# Nanobody substitutions against UPF0235 protein FI711_00055

The starting design is a nanobody (VHH) of 125 residues that sits against UPF0235 protein FI711_00055, from the SAR202 cluster, using CDR2 and CDR3. All structures here are models, so every binding effect is a prediction and not a measurement.

Target sequence, possibly a single domain: MPLKKSESPQLPEAQSKEARCVLKVRVQAKASKNLVEGYVGDTFRLQVTAPPENGKANAAVIALLAAALDINRSRLTIIKGTRSRDKIVGVESLTLEEAGRRLTSATQ

Starting nanobody: QVQLQESGGGLVQAGGSLRLSCAASGRTFSNYNVGWFRQAPGKEREFVAAIYANVPLTKYVDSVKGRFTISRDNSKNTVYLEMNSLKPEDTAVYYCGAVDELRTRILSAEDFDYWGQGTQVTVSS

A model of the two together, with the target as the first chain:
């Protein structure tokens, strides 16, 4: 394993391919800006400017989460809550621990 | 086609500061996510910092958090990396990369489509 100053000594590649997790997400649509707010309990809160109609807010939620997690949008799926502010989002090839770390880092 | 030019590198003593610039020629930068990477001799190009085009997100490698700040000035078509409290370990060639705003992955060099030529930063003790 190469030693790098800018990284933690994680081995995510092999485990990430097989791992998946689900995230609890609370969404504010029609907000003034796109924003990752952070965790309240086990629920990740975020805002999107897109309106809730016609899947627009859901597409914006996926884009914002993908950016916050640094993954392709195709690795995210809304499993539950398509028409609700409270959503369950499936994440492919990422452990819950690593997803949590990335989301916490993105709230800055 | 976007072309990128880094500037602002140089020799500085440990604890000093530099500001790097990444300027796009002929094209607006406002539609691009931009990242700074660095490469020391014999090492792979590693992520330093990135800024998204259309969301207020910035990302930093842990070793530079609190010392480096990435920012964007769309009126000057330029992205900056303000580097403070520099350490000898920060010595590297610094590259800026750009990718379409629709890309959401920006922490790996493979995620970027356009690259500048690099600017040398050398931090002496």
């Amino acid at each position: 394993m190469p030693l790098k100053k800018s990284e933690s000594p994680q081995l995510p590649e092999a485990q990430s391919k097989e791992a998946r997790c689900v995230l609890k997400v609370r969404v504010q649509a029609k907000a003034s800006k796109n924003l990752v707010e952070g965790y309240v309990g086990d629920t990740f809160r975020l805002q999107v400017t897109a309106p809730p109609e016609n899947g627009k807010a859901n597409a914006a939620v996926i884009a914002l989460l993908a950016a916050a997690l640094d993954i392709n949008r195709s690795r995210l799926t809304i499993i539950k809550g398509t028409r609700s502010r409270d959503k369950i989002v499936g994440v492919e090839s990422l452990t819950l621990e690593e997803a949590g770390r990335r989301l916490t880092s993105a709230t800055q | 086609q976007v072309q990128l030019q880094e500037s602002g590198g140089g020799l500085v003593q440990a604890g000093g500061s530099l500001r790097l610039s990444c300027a796009a020629s002929g094209r607006t930068f406002s539609n691009y996510n931009v990242g700074w990477f660095r490469q020391a001799p014999g090492k792979e190009r590693e992520f330093v910092a990135a800024i998204y085009a259309n969301v207020p997100l910035t990302k930093y490698v842990d070793s530079v958090k609190g010392r480096f700040t990435i920012s964007r000035d769309n009126s000057k078509n330029t992205v900056y990396l303000e580097m403070n409290s520099l350490k000898p370990e920060d010595t590297a060639v610094y590259y800026c990369g750009a990718v379409d705003e629709l890309r959401t992955r920006i922490l790996s060099a493979e995620d970027f489509d356009y690259w500048g030529q690099g600017t040398q930063v050398t931090v002496s003790s």

Numbering is sequential along each chain and follows no antibody scheme. In CDR2, binder Y52, V55, P56 and L57 cover a patch formed by target N34 and the helical residues L64, A67 and A106, while binder K59 forms a salt bridge with target D70. CDR3 lies against target A66, A67 and the stretch from D70 to R73, making several hydrogen bonds that involve backbone atoms.

Each design is built on the best one so far, called the template, and compared with it.

## I106->T

The complex bearing I106->T is predicted to be much looser than the starting one. In CDR3, I106 hydrogen bonds to target D70 through its backbone. Threonine is smaller and more polar, and with it the model finds no reliable placement for the binder, so the loss cannot be traced to a contact. The template stays.

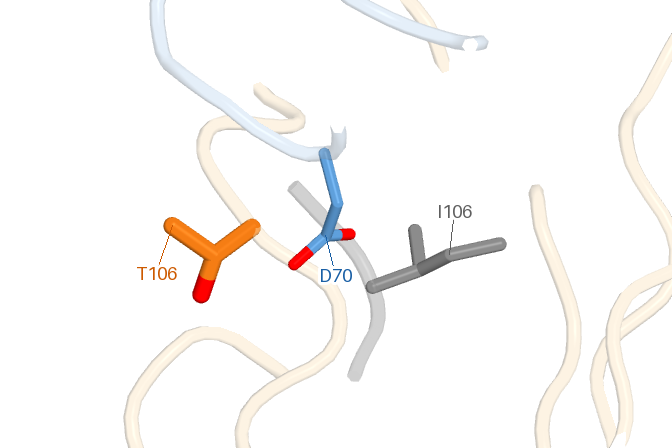
I106->T beside target D70, overlaid on the earlier pose, with the old side chain gray, the new one orange and target residues blue. The close-ups each come from a single predicted structure, whose polar contacts are dashed; some don't hold up in repeat predictions, and the text doesn't count them.

## P56->V and I106->T

Honestly, this double mutant looks like a large improvement in predicted binding, and it becomes the template. In CDR2, P56 only rests against target N34, whereas V56 forms a backbone-to-backbone hydrogen bond with it and packs against target L35. T106 now touches target I71. The binder shifts: K59 loses its salt bridge and bonds to the backbone of target A68, and E101 replaces L102 as the backbone partner of target R73.

Since I106->T fares badly alone, P56->V is the likely source of the gain. Valine has the backbone NH that proline lacks, which may let the loop pair with the target.

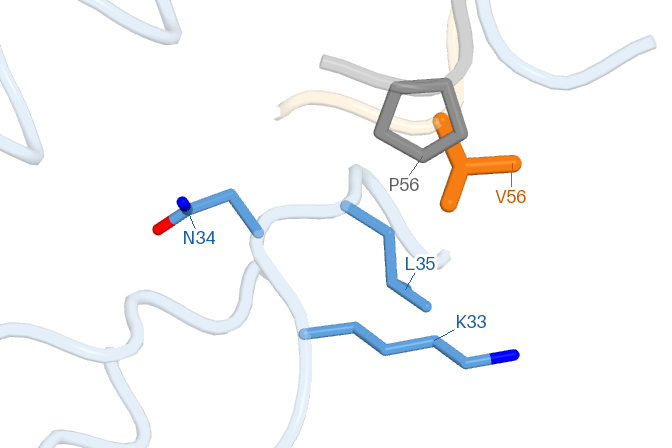
P56->V beside target K33, N34 and L35.

## V55->I

Predicted effect on affinity, V55->I: beneficial. V55 in CDR2 touches target N34 and L64, while I55 packs against L64 alone. The extra carbon plausibly gives a better fit against that hydrophobic helix residue. This design becomes the template.

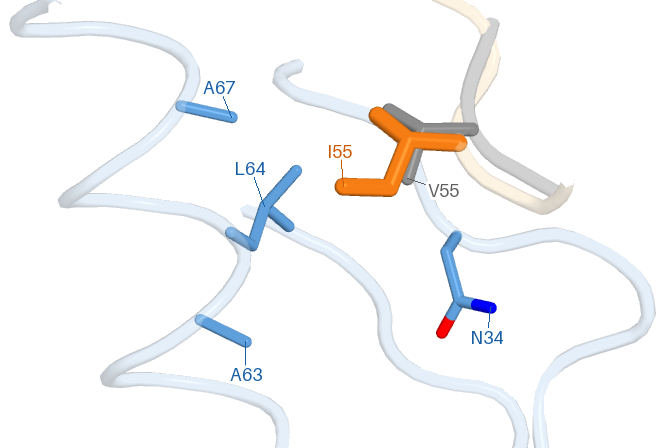
V55->I with target N34, A63, L64 and A67.

## L102->S

With L102->S, the modelled binder appears to bind just as tightly. Both leucine and serine only graze target R73, suggesting that a large hydrophobic side chain contributes little at this CDR3 position. The template keeps leucine.

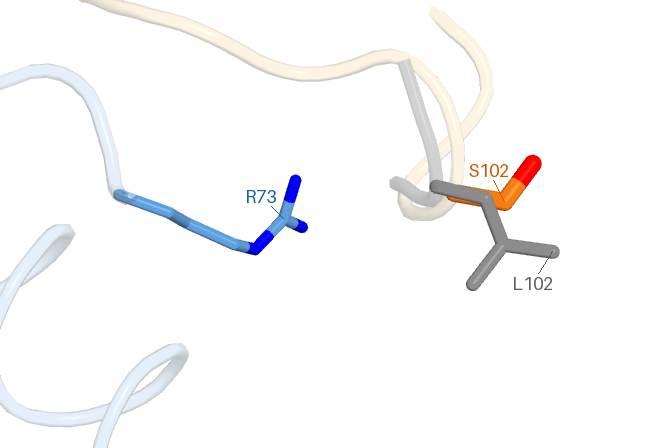
L102->S near target R73.

## L107->V

With L107->V, the binder is predicted to hold the target far less firmly, and the substitution is dropped. L107 in CDR3 both packs against target D70 and bonds to it through the backbone. Valine keeps only the bond, probably because it is too short to cover D70. The pose shifts, and K59 trades its bond to target A68 for the D70 salt bridge, which evidently does not compensate.

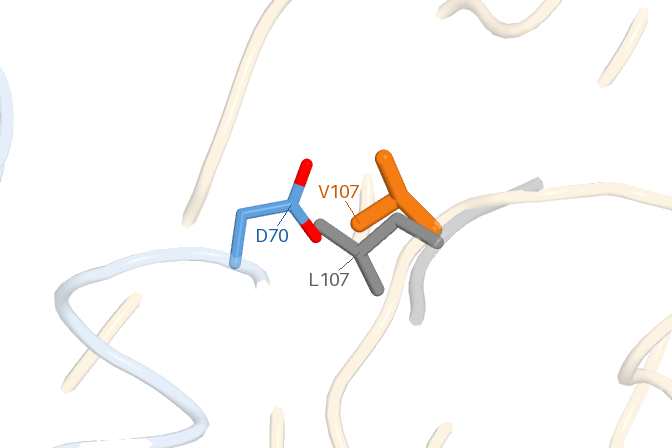
L107->V beside target D70.

## N54->E and E101->Y

The complex bearing N54->E and E101->Y is expected to be much looser, so neither is kept. In the template, the backbones of N54 in CDR2 and E101 in CDR3 bond to target N34 and R73, respectively. The variant adds a charge to one loop and swaps a charge for a ring in the other. It has no dependable pose, and the two effects cannot be separated.

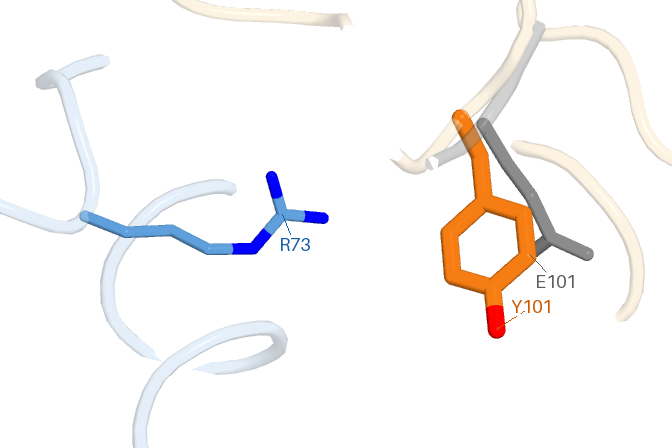
E101->Y near target R73, overlaid on the earlier pose.

## E101->W

The E101->W mutant looks like a large step backward in the model, and the template stays. Tryptophan preserves the backbone bond to target R73, so the contacts do not explain the loss. Removing a negative charge near arginine may matter, or a bulky ring may disturb CDR3.

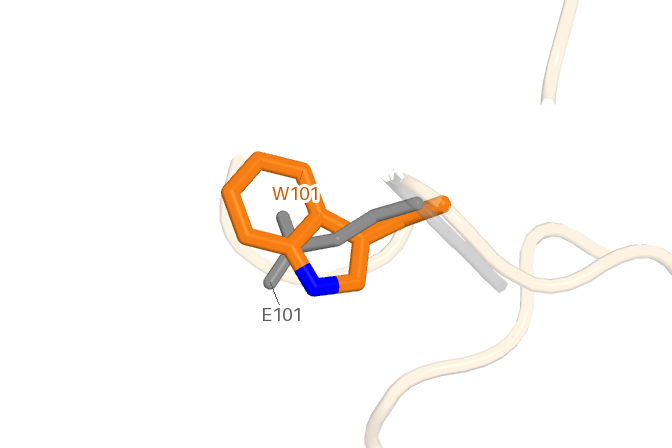
E101->W, with no target residue close enough to be drawn.

## S108->A

Effect on affinity, S108->A: none expected. Neither residue makes a lasting contact with the target from this CDR3 position, so the hydroxyl seems dispensable. The template keeps serine.

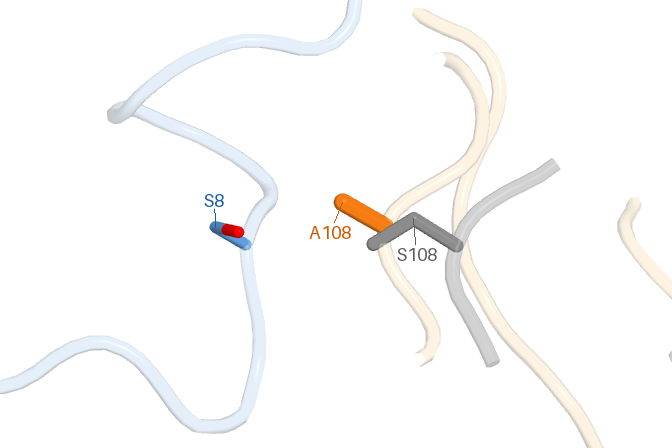
S108->A with target S8.

## V56->N and T104->S

With V56->N and T104->S, the modelled binder appears to bind far less tightly, and both are discarded. N56 retains the backbone pairing with target N34 and the contact with L35, but loses the packing that valine makes against target K33. In CDR3, T104 has a backbone bond to target R73, which S104 merely brushes in the shifted pose. Both substitutions remove a beta-branched side chain that may steady its loop, and either could be responsible.

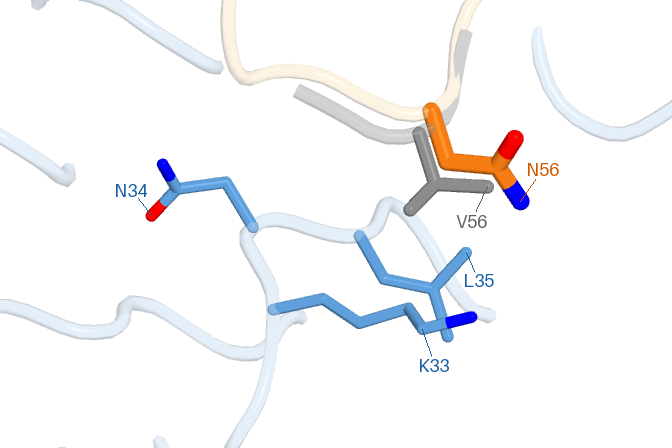
V56->N beside target K33, N34 and L35.

## N54->E and L102->S

With N54->E and L102->S, the binder is predicted to hold the target less firmly, so the template stays. E54 keeps the backbone bond to target N34, while S102 loses the faint contact with target R73. Because L102->S is neutral alone, suspicion falls on the longer, charged glutamate, although its contacts reveal no cause.

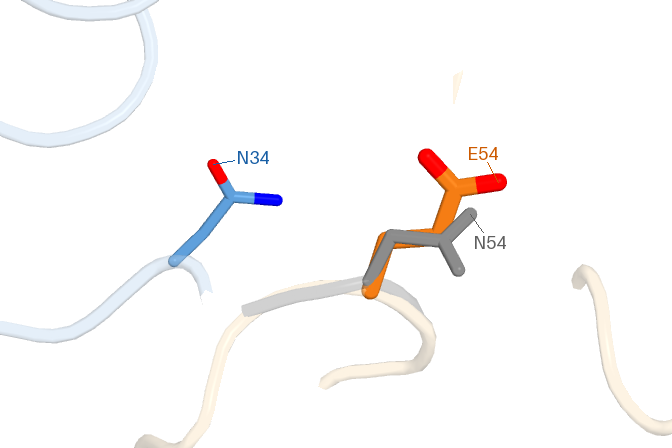
N54->E beside target N34.

## L102->S and L107->K

The complex bearing L102->S and L107->K is predicted to be tighter, and this design becomes the template. K107 packs against target D70 as leucine does, but without the backbone bond. In the shifted pose, the S102 backbone bonds to target R73, and T104 packs against target A66 and A67. K59 leaves target A68 and regains the D70 salt bridge, while T106 loses its packing against target I71.

With L102->S neutral alone, lysine probably drives the gain. It has the reach that valine lacks, and its positive charge suits an aspartate neighbor, although it forms no salt bridge in the model.

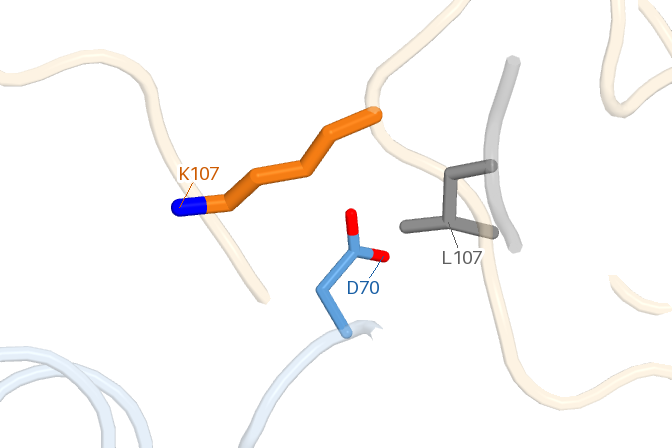
L107->K beside target D70.

## R105->L

Honestly, the R105->L mutant looks like a major setback for predicted binding, and it is dropped. R105 in CDR3 lies along target D70, I71 and N72 and hydrogen bonds to N72. Leucine only grazes D70. Neighboring T104 also loses its packing against target A67 and R73 and its bond to the I71 backbone, while K59 gains packing on D70. The long, polar arginine seems to anchor this part of the loop.

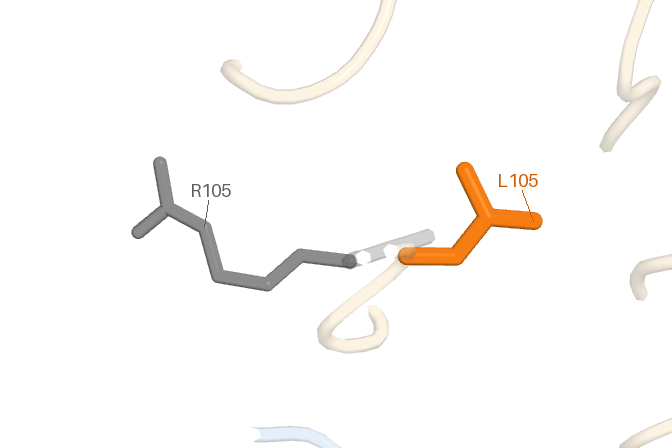
R105->L, with the old binder overlaid on the new pose and no target residue close enough to be drawn.

## S102->T

Effect on affinity, S102->T: none expected. Both residues bond to target R73 through the backbone, which probably leaves the added methyl with little to do. The template keeps serine.

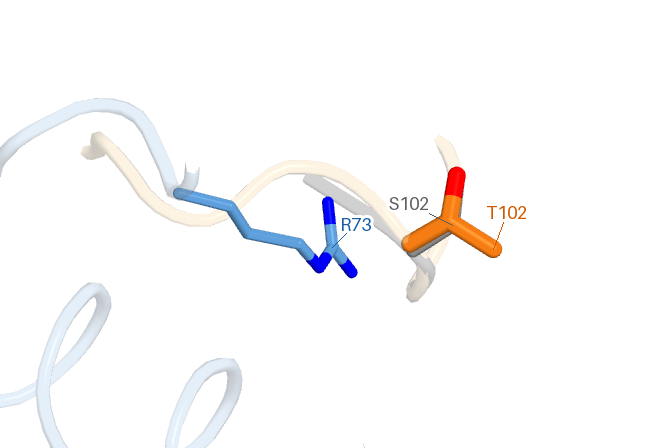
S102->T beside target R73.

## L57->V and T106->A

With L57->V and T106->A, the binder is computed to bind much less tightly, and neither is retained. In the template, binder L57 packs against target A67 and A106, and the backbone of binder T106 bonds to target D70. Both side chains shrink, and no trustworthy pose emerges. Valine may fall short of the two alanines, or alanine may loosen CDR3, but this design cannot tell which.

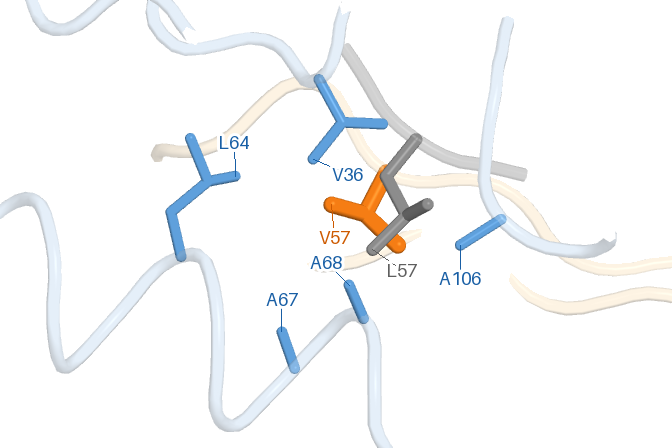
L57->V with target V36, L64, A67, A68 and A106.

## R105->I

With R105->I, the binder is predicted to hold the target far less firmly, so arginine stays. Like leucine, isoleucine makes only glancing contact with target D70 and cannot replace the bond to N72. T104 again loses its contacts with target A67, I71 and R73, supporting the idea that this polar stretch needs reach and hydrogen bonding.

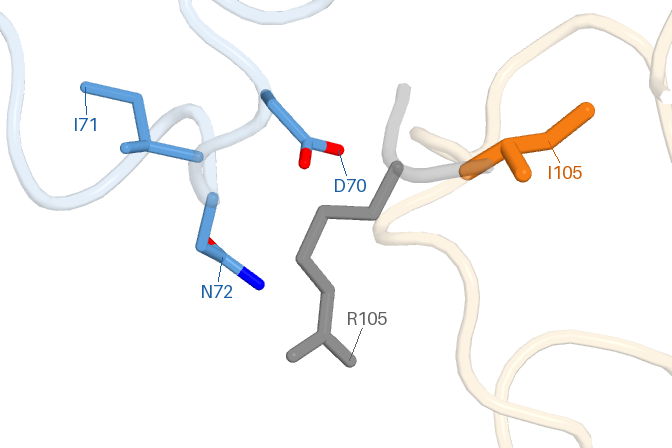
R105->I with target D70, I71 and N72.

## V56->T

The complex bearing V56->T is likely no different from the template in predicted strength, and valine is kept. Threonine has a similar branched shape and preserves the backbone pairing with target N34 and the packing against L35. It loses the contact with target K33, which therefore seems unimportant by itself.

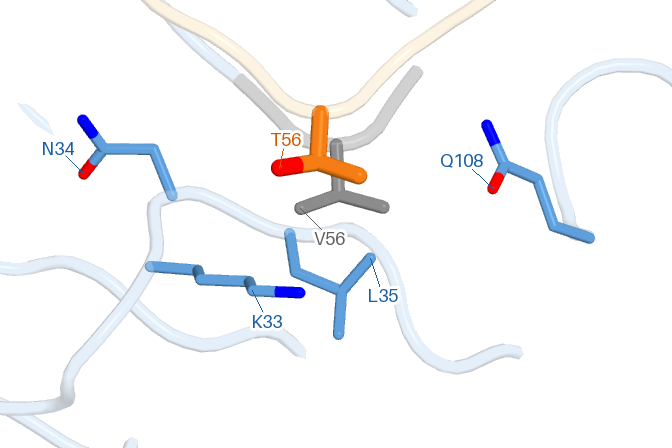
V56->T with target K33, N34, L35 and Q108.

## The final design

The best design is the one made with L102->S and L107->K, which also carries V55->I, P56->V and I106->T. Its interface is modelled with confidence, and it is predicted to bind far better than the start.

Final nanobody: QVQLQESGGGLVQAGGSLRLSCAASGRTFSNYNVGWFRQAPGKEREFVAAIYANIVLTKYVDSVKGRFTISRDNSKNTVYLEMNSLKPEDTAVYYCGAVDESRTRTKSAEDFDYWGQGTQVTVSS

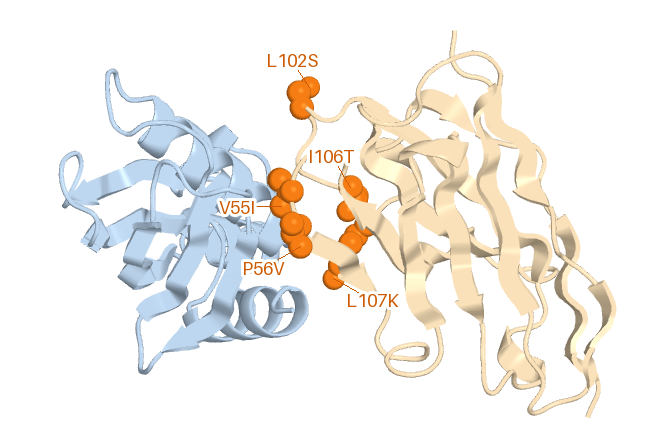
The whole final complex, with the target pale blue, the binder pale orange and the side chains that differ from the start as orange spheres.

## What this target wants

In CDR2, the predictions favor backbone pairing with target N34 and hydrophobic cover for the neighboring helices. That means valine or threonine rather than proline at binder position 56, and isoleucine at 55 against target L64. Binder Y52 and L57 cover target A67, and K59 pairs with target D70, although none of these three is tested alone.

In CDR3, the predictions favor long, basic side chains along target D70 to N72: arginine at 105 and lysine at 107. Binder T104 sits between target A66, A67 and R73, while positions 102 and 106 bond through the backbone. Positions 102 and 108 tolerate the small residues tried.

The models argue against leucine or isoleucine at 105, valine at 107, aromatic rings at 101 and probably glutamate at 54. They also disfavor V56->N together with T104->S, and L57->V together with T106->A. Threonine at 106 depends on context, faring poorly with P56 but well with V56.